Q: The target is a cystatin-like protein from the nasuta subgroup.

Target sequence: MVAIKLLFLTIFTLVNLSNGKPRLLKGHEHYAAKTRFLHALRYVAAVGGPKYKVSSIGAVSNEIRFGSLDIYDVDLFIGTPKPVQQCQVKIWSRPWKPGSGINIKISCDGTLEFETDY

Starting minibinder: NDEERAKILRKKLKIEFEEIEKLMEKLDDKDEYVKMVKRMFEWAYSQNKKIEDDDADSLAILLSMLILARKMLEAKATGDEELAEIIKKIIEAA

The predicted pose of the binder on its target:
Amino acid sequence: MVAIKLLFLTIFTLVNLSNGKPRLLKGHEHYAAKTRFLHALRYVAAVGGPKYKVSSIGAVSNEIRFGSLDIYDVDLFIGTPKPVQQCQVKIWSRPWKPGSGINIKISCDGTLEFETDY
Amino acid sequence: NDEERAKILRKKLKIEFEEIEKLMEKLDDKDEYVKMVKRMFEWAYSQNKKIEDDDADSLAILLSMLILARKMLEAKATGDEELAEIIKKIIEAA
């Protein structure tokens, strides 16, 4: 293994273990994030994922990692007879990756329900 | 303190943005490594404007990413395709 490879992998690993300060989105940033979230749900349905409807959108936080990570606290449901679930949706944007560079993870009641790249 | 670290980091970020711009001017903008760095550059430039001085850790992440991007372009510019591809794979493995 080239020593330079190990050096860059080590730097990348250290950066990847770091994250910036989480900040709560408010005002127009929260509104813009809600719009991105609604688009993400439509995409999930379009690619054969669960067709979630939104009961409520709560807090949205953003933090810098290797990319931008938005974390949504939301209540989602599919419809009768399934109840409303408390979910955390993570939208991770890395524009340098192939495609749109967006990864979407939907976890409800502590269980990963769906993940896709966009 | 965080604000002092942020000031230092923004100066270093400015230098990296300038160096990457110089490298990209000398390389083919249709090159896949150049396209990738352009996207990283644009993202980091936008985030630098949004990050506040109490969040030096975020600025440090941006700087580390730009250093990786610059090193990838330098490898491409010197014809070291193996190193450029290694760095690209490291960036993509996030």

A: All structures and outcomes here are computed predictions, with no measurement of binding behind them.

Q: What does I86→F/I91→L do? In the binder's fourth helix, I86 rests on target K5 and I91 on target F66.

A: The modelled interface improves, making this the best design so far. Both partners are retained, and L91 adds a backbone hydrogen bond to target W96. Binder E82 gains a salt bridge to target K5, and binder A94 a backbone hydrogen bond to target K97. The helix may sit more snugly, though neither mutation can be credited alone.

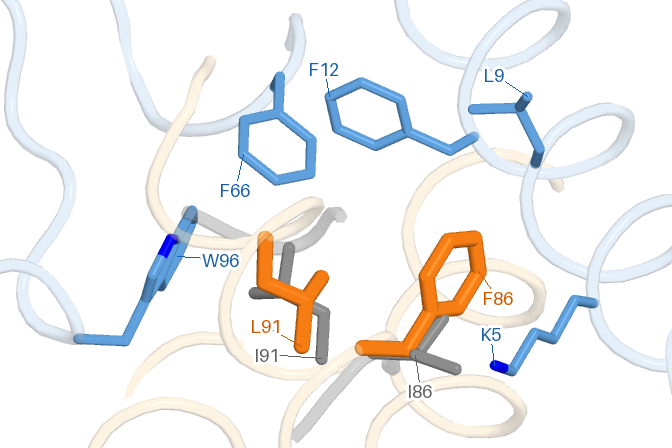
I86→F/I91→L near target K5, F66 and W96, with old side chains gray, new ones orange and target residues blue. Only one of the repeated predictions is pictured each time, with dashes for its possible hydrogen bonds; some don't hold up in repeat predictions, and the text doesn't count them.

Q: And F86→Y, on the ring lying against target K5?

A: The modelled interface is about the same, so F86 stays. Tyrosine keeps the packing and hydrogen-bonds to the backbone of target K5, a bond that may only repay the cost of taking the hydroxyl out of water.

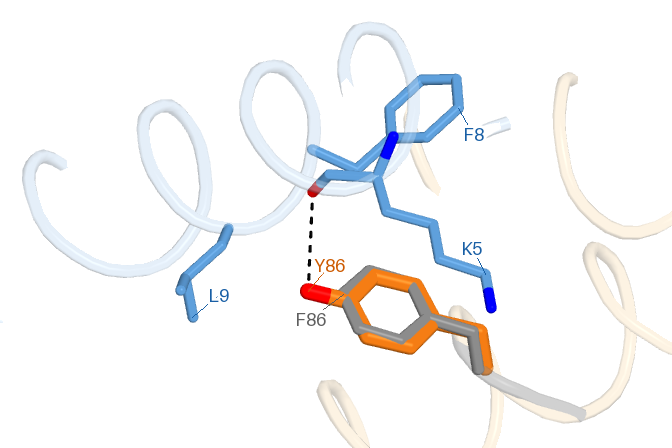
F86→Y beside target K5, F8 and L9.

Q: Binder Q47, in the second helix, touches target I64 and hydrogen-bonds to target S68. What about Q47→N?

A: This improves the modelled interface and is carried forward. The shorter amide still meets target I64 but gives up the hydrogen bond, and binder R39 loses contact with target W96. These contacts do not explain the gain.

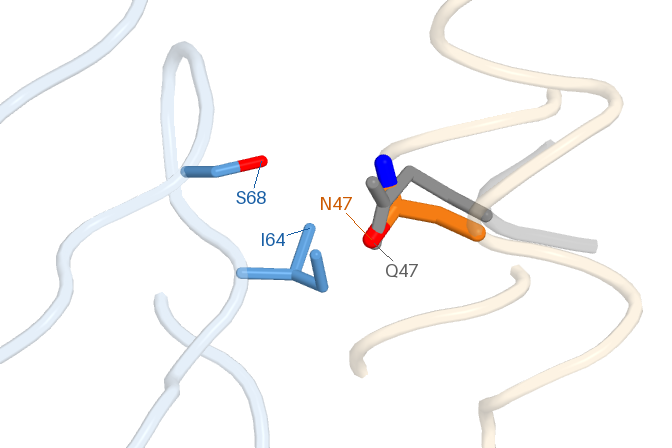
Q47→N with target I64 and S68.

Q: Binder F86 now lies against target K5 and L9. What happens with F86→V?

A: The modelled interface deteriorates. Valine makes no lasting contact with the target, probably because it is too short to reach that helix.

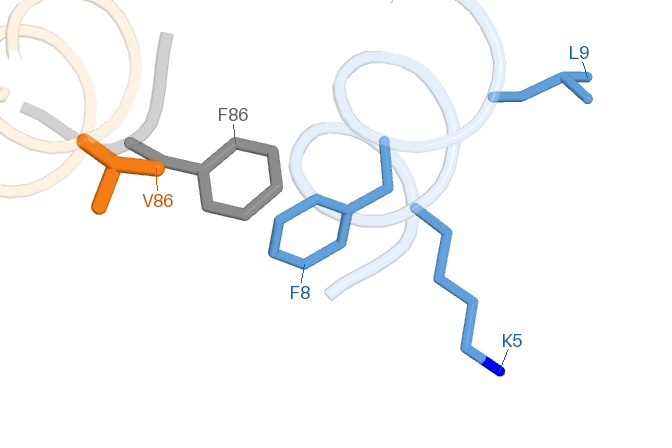
F86→V near target K5, F8 and L9.

Q: How about E52→P/F86→E/L91→I? Binder loop residue E52 grazes target K21, F86 covers target K5 and L9, and L91 meets target F66 and W96.

A: Together they make the modelled interface deteriorate. P52 only brushes target R23, and E86 keeps target K5 but loses L9. I91 leans on target W96, without the hydrogen bond or the F66 contact. Poorer hydrophobic packing is plausible, but the mutations' effects cannot be separated.

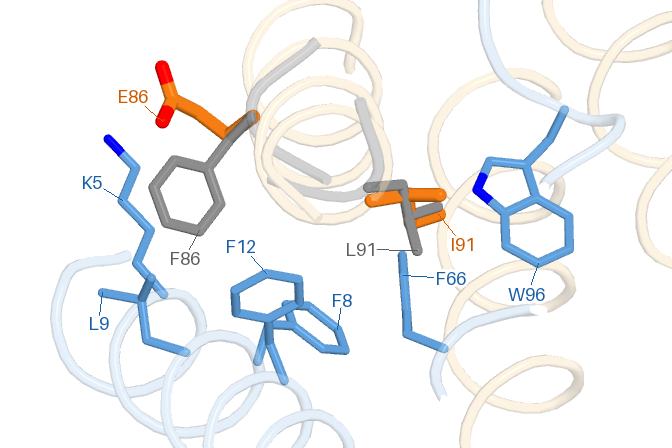
F86→E/L91→I among target K5, L9, F66 and W96.

Q: Binder D54, in the same loop as E52, forms a salt bridge with target K21. What does D54→E give?

A: A large deterioration of the modelled interface. Glutamate has the same charge but holds no steady contact with the target. The salt bridge seems to depend on geometry that an extra methylene upsets.

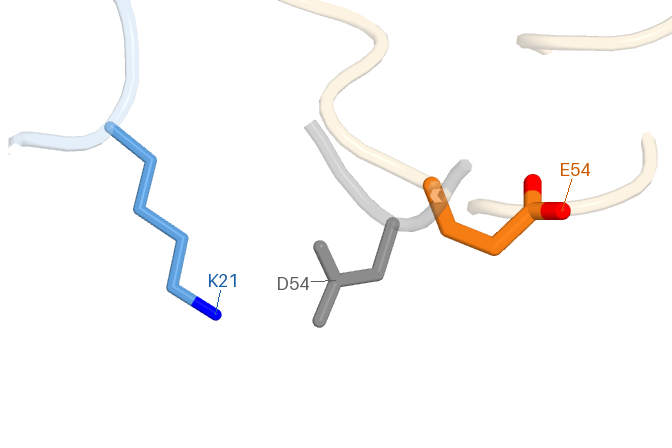
D54→E with target K21.

Q: What of E52→W/D57→Y/L68→Y? Binder E52 skims target K21, while in the third helix D57 skims target N19 and G20, and L68 nestles against target F8 and I11.

A: The modelled interface deteriorates sharply. The binder cannot be placed reliably, so there are no new contacts to interpret. Three bulky aromatics may crowd the fit, but no single culprit emerges.

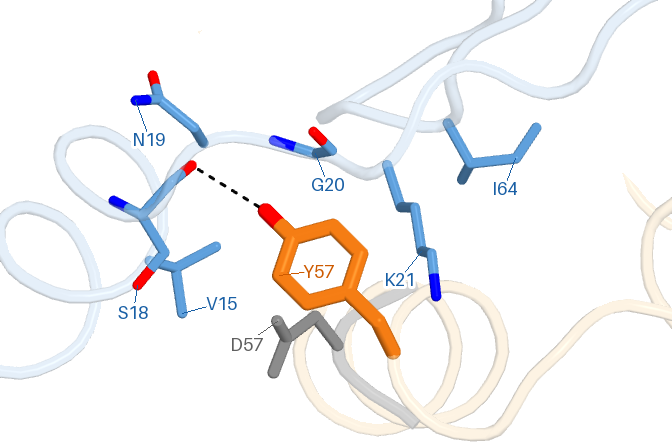
D57→Y near target S18, N19, G20 and K21.

Q: And D55→Y/D57→Q? Binder loop residue D55 touches target K21 and hydrogen-bonds to its backbone, while D57 lies at the fringe of target N19 and G20.

A: Here the modelled interface deteriorates. Y55 lies against target K21 and R23 without that hydrogen bond, and Q57 remains peripheral. Losing the aspartate's bond may be the cost, even though binder D54 gains a backbone bond to the same lysine.

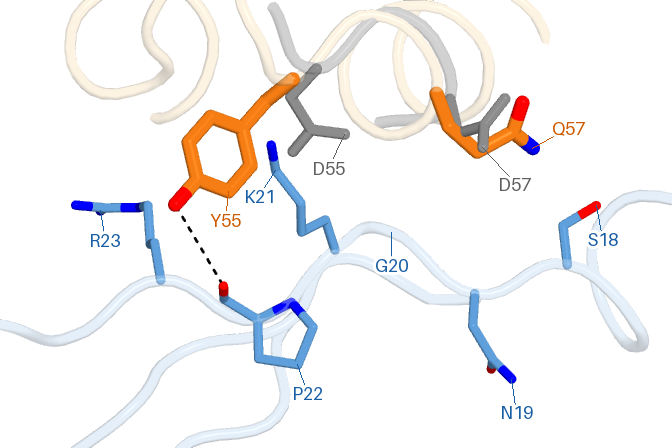
D55→Y/D57→Q beside target N19, G20, K21 and R23.

Q: Binder M65, in the third helix, contacts target F66 and W96, L68 contacts target F8 and I11, and E82 pairs with target K5. How does M65→Y/L68→T/E82→M fare?

A: The modelled interface deteriorates greatly. Y65 keeps target W96 but trades F66 for F12 and N16, T68 retains only target F8, and M82 loses the salt bridge. Both disturbed packing and the missing charge could contribute.

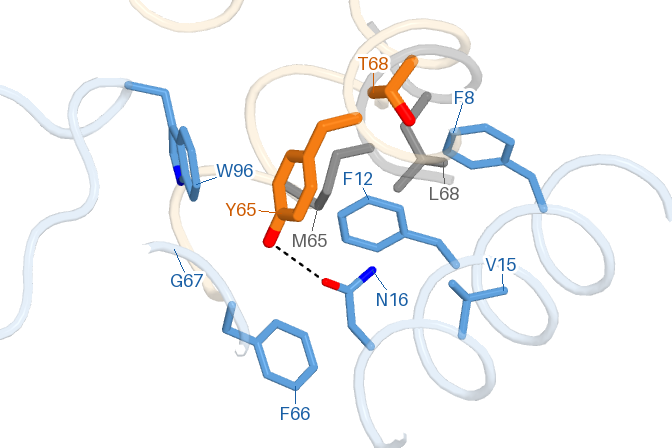
M65→Y/L68→T among target F8, F12, N16, F66 and W96.

Q: What about A69→G, at a third-helix position with no regular target contact?

A: The modelled interface holds level, and A69 stays. Glycine makes no stable contact either, which probably explains the indifference. Elsewhere, binder K50 comes near the like charge of target R23.

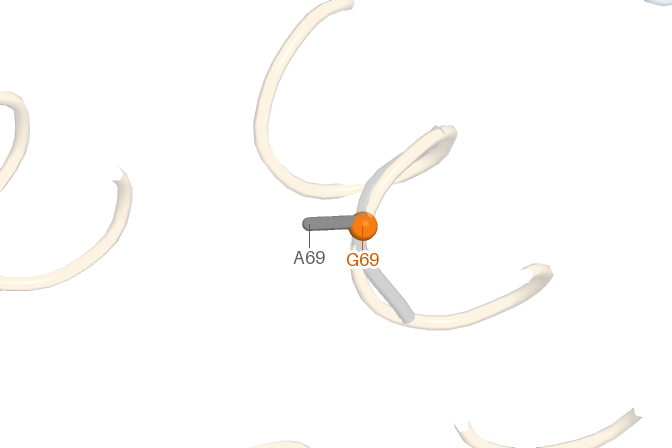
A69→G, with no target residue close enough to draw.

Q: What does D54→E/F86→H do, given that D54 pairs with target K21 and F86 covers target K5 and L9?

A: It makes the modelled interface deteriorate severely, leaving no trustworthy pose. D54→E was very damaging alone and could account for this, so histidine's share is unknown.

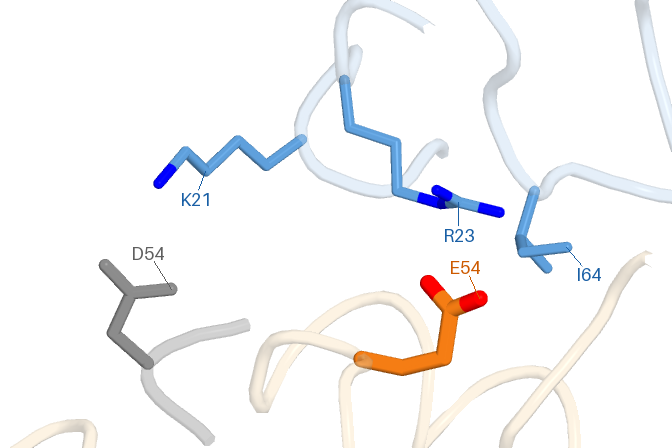
D54→E near target K21, R23 and I64, with the variant laid onto the earlier design's pose.

Q: And I61→R/L91→A? Binder I61, in the third helix, fits among target S18, N19, I64 and R65, and L91 meets target F66 and W96.

A: The modelled interface deteriorates by a wide margin. R61 hydrogen-bonds to the backbone of target N19 but loses R65, while A91 keeps its backbone bond to target W96 and loses F66. Binder D55 also loses its hydrogen bond to target K21. A charge in a packed site, a shrunken hydrophobic side chain, or both may be responsible.

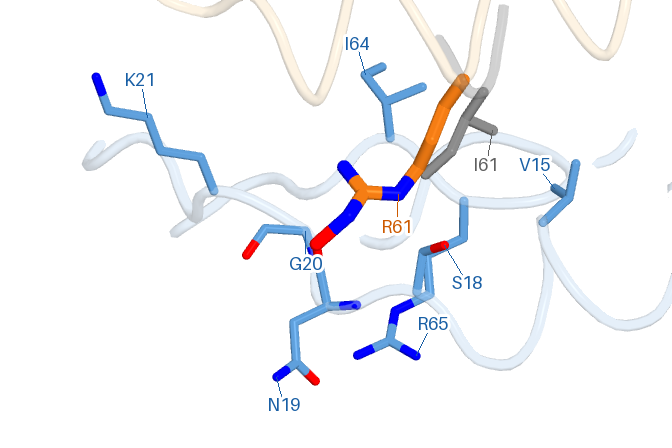
I61→R among target S18, N19, I64 and R65.

Q: How about E85→N/I87→T/A94→E? In the binder's fourth helix, E85 has no steady partner and I87 touches target F8. Terminal A94 touches target F12 and F66, with backbone bonds to target R94 and K97.

A: The modelled interface improves, and this becomes the best design so far. N85 stays unengaged, T87 keeps target F8, and E94 adds target N16 to alanine's contacts. Binder L68 and M72 gain target F12 and F8 respectively, while binder L83 moves from target F8 to I4 and L91 loses its backbone bond. Broader packing along the target helix may explain the gain, but no mutation is isolated.

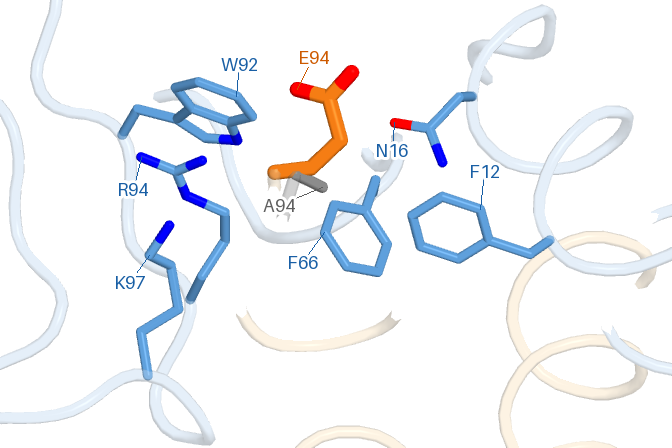
A94→E with target F12, N16, F66, R94 and K97.

Q: Binder K50, in the second helix, hardly reaches target R23 and E29. What follows from K50→L?

A: The modelled interface is essentially unchanged, so K50 remains. Leucine brushes the same residues just as lightly, suggesting that charge matters little at this edge.

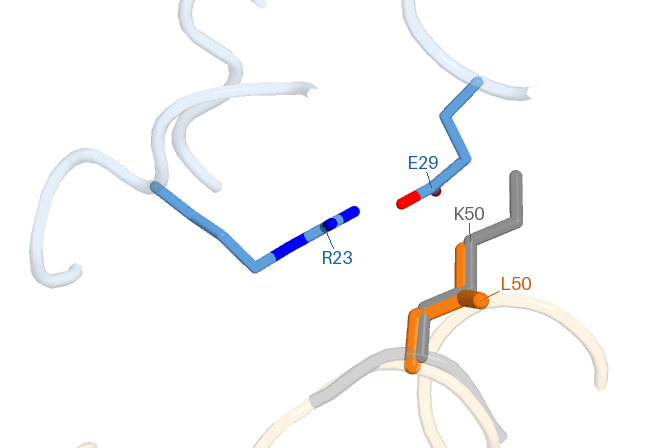
K50→L near target R23 and E29.

Q: What about L68→Q, now that binder L68 contacts target F8, I11 and F12?

A: The modelled interface deteriorates. Glutamine keeps target F8 and I11 but loses F12, and its polar amide probably suits this oily patch poorly.

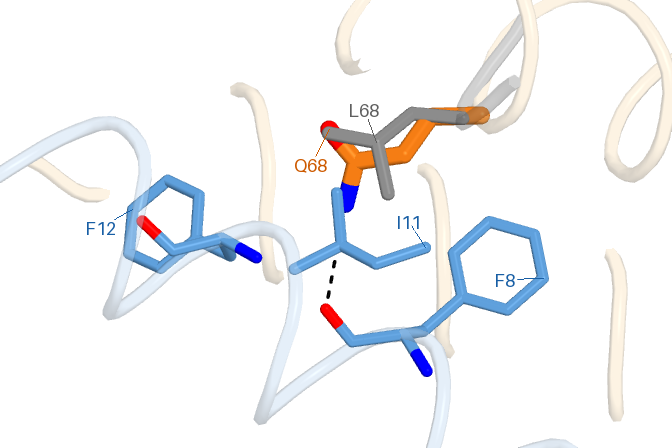
L68→Q against target F8, I11 and F12.

Q: And D57→N, where the aspartate grazes target N19 and G20?

A: There is no real change in the modelled interface, and D57 is kept. Asparagine makes the same faint contacts, so the negative charge appears dispensable.

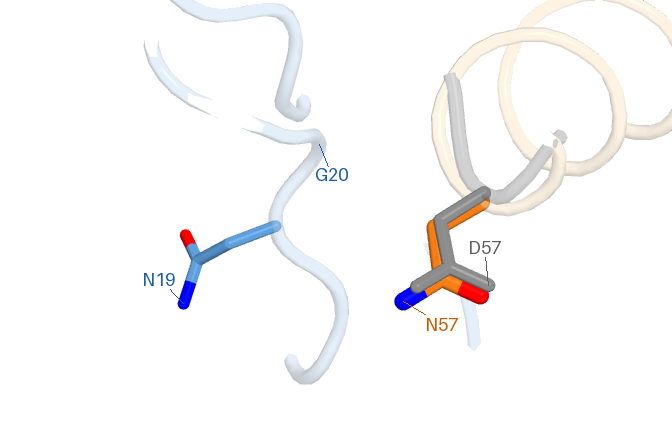
D57→N beside target N19 and G20.

Q: Binder R39, in the second helix, rests on target P95 and hydrogen-bonds to its backbone. What does R39→A do?

A: The modelled interface deteriorates drastically, with no dependable placement of the binder. Alanine has neither arginine's reach nor its side-chain donors, so an anchor on this target loop is probably lost.

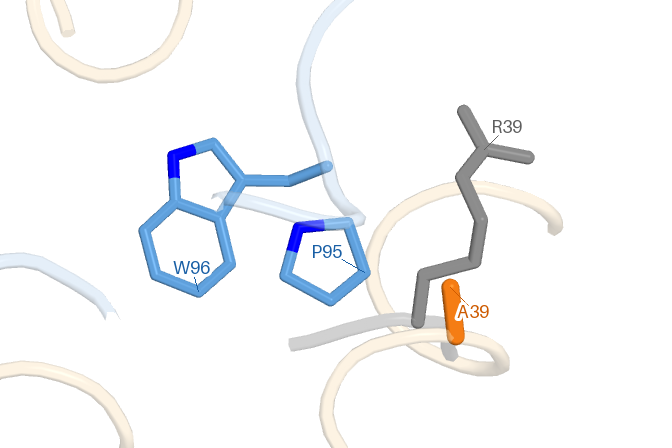
R39→A near target P95 and W96, with the variant laid onto the earlier design's pose.

Q: Binder M36, in the same helix, leans on target W96. How does M36→L fare?

A: The modelled interface deteriorates. Leucine still touches target W96, so the contacts give no clear reason. Flexible, unbranched methionine may follow the ring more closely.

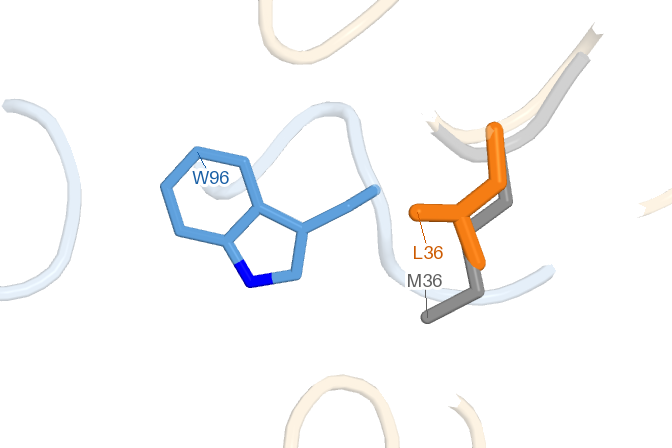
M36→L against target W96.

Q: Which design is best overall?

A: The one carrying Q47→N/E85→N/I86→F/I87→T/I91→L/A94→E. Its modelled interface improves greatly on the start and is predicted with confidence.

Final sequence: NDEERAKILRKKLKIEFEEIEKLMEKLDDKDEYVKMVKRMFEWAYSNNKKIEDDDADSLAILLSMLILARKMLEAKATGDEELANFTKKILEAE

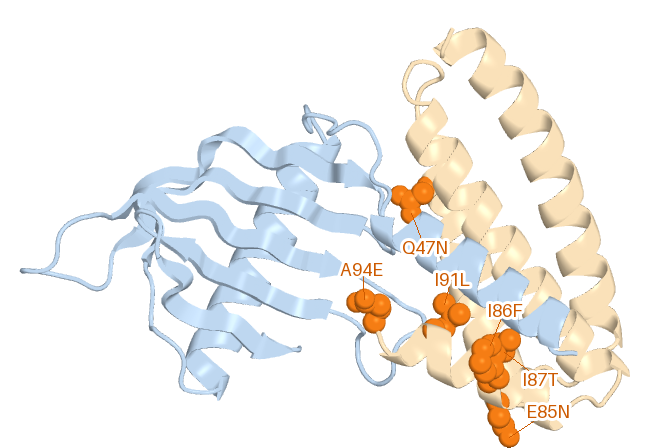
The final complex, with the target pale blue, the binder pale orange and side chains that differ from the start as orange spheres.

Q: What does this target want from a binder?

A: The predictions favor broad hydrophobic packing held by a few precise polar contacts. Along the target helix from K5 to F12, they favor leucine at binder position 68 and an aromatic ring at 86, either phenylalanine or tyrosine. Around target F66 and W96, they favor binder M36 and, on evidence from combined mutations only, M65 and L91. Target I64 is met by binder N47, which is preferred to glutamine, along with I61 and the untested W43. The likely polar anchors are binder R39 on the backbone of target P95, and binder D54, probably helped by D55, on target K21. Binder N85, T87 and E94 are supported only as a group.

The predictions argue against lengthening binder D54, trimming R39 or F86, and putting a polar side chain at 68. Less certainly, they also disfavor a charge at 61. The changes made singly at binder positions 50, 57 and 69, which scarcely engage the target, bring no clear gain or loss.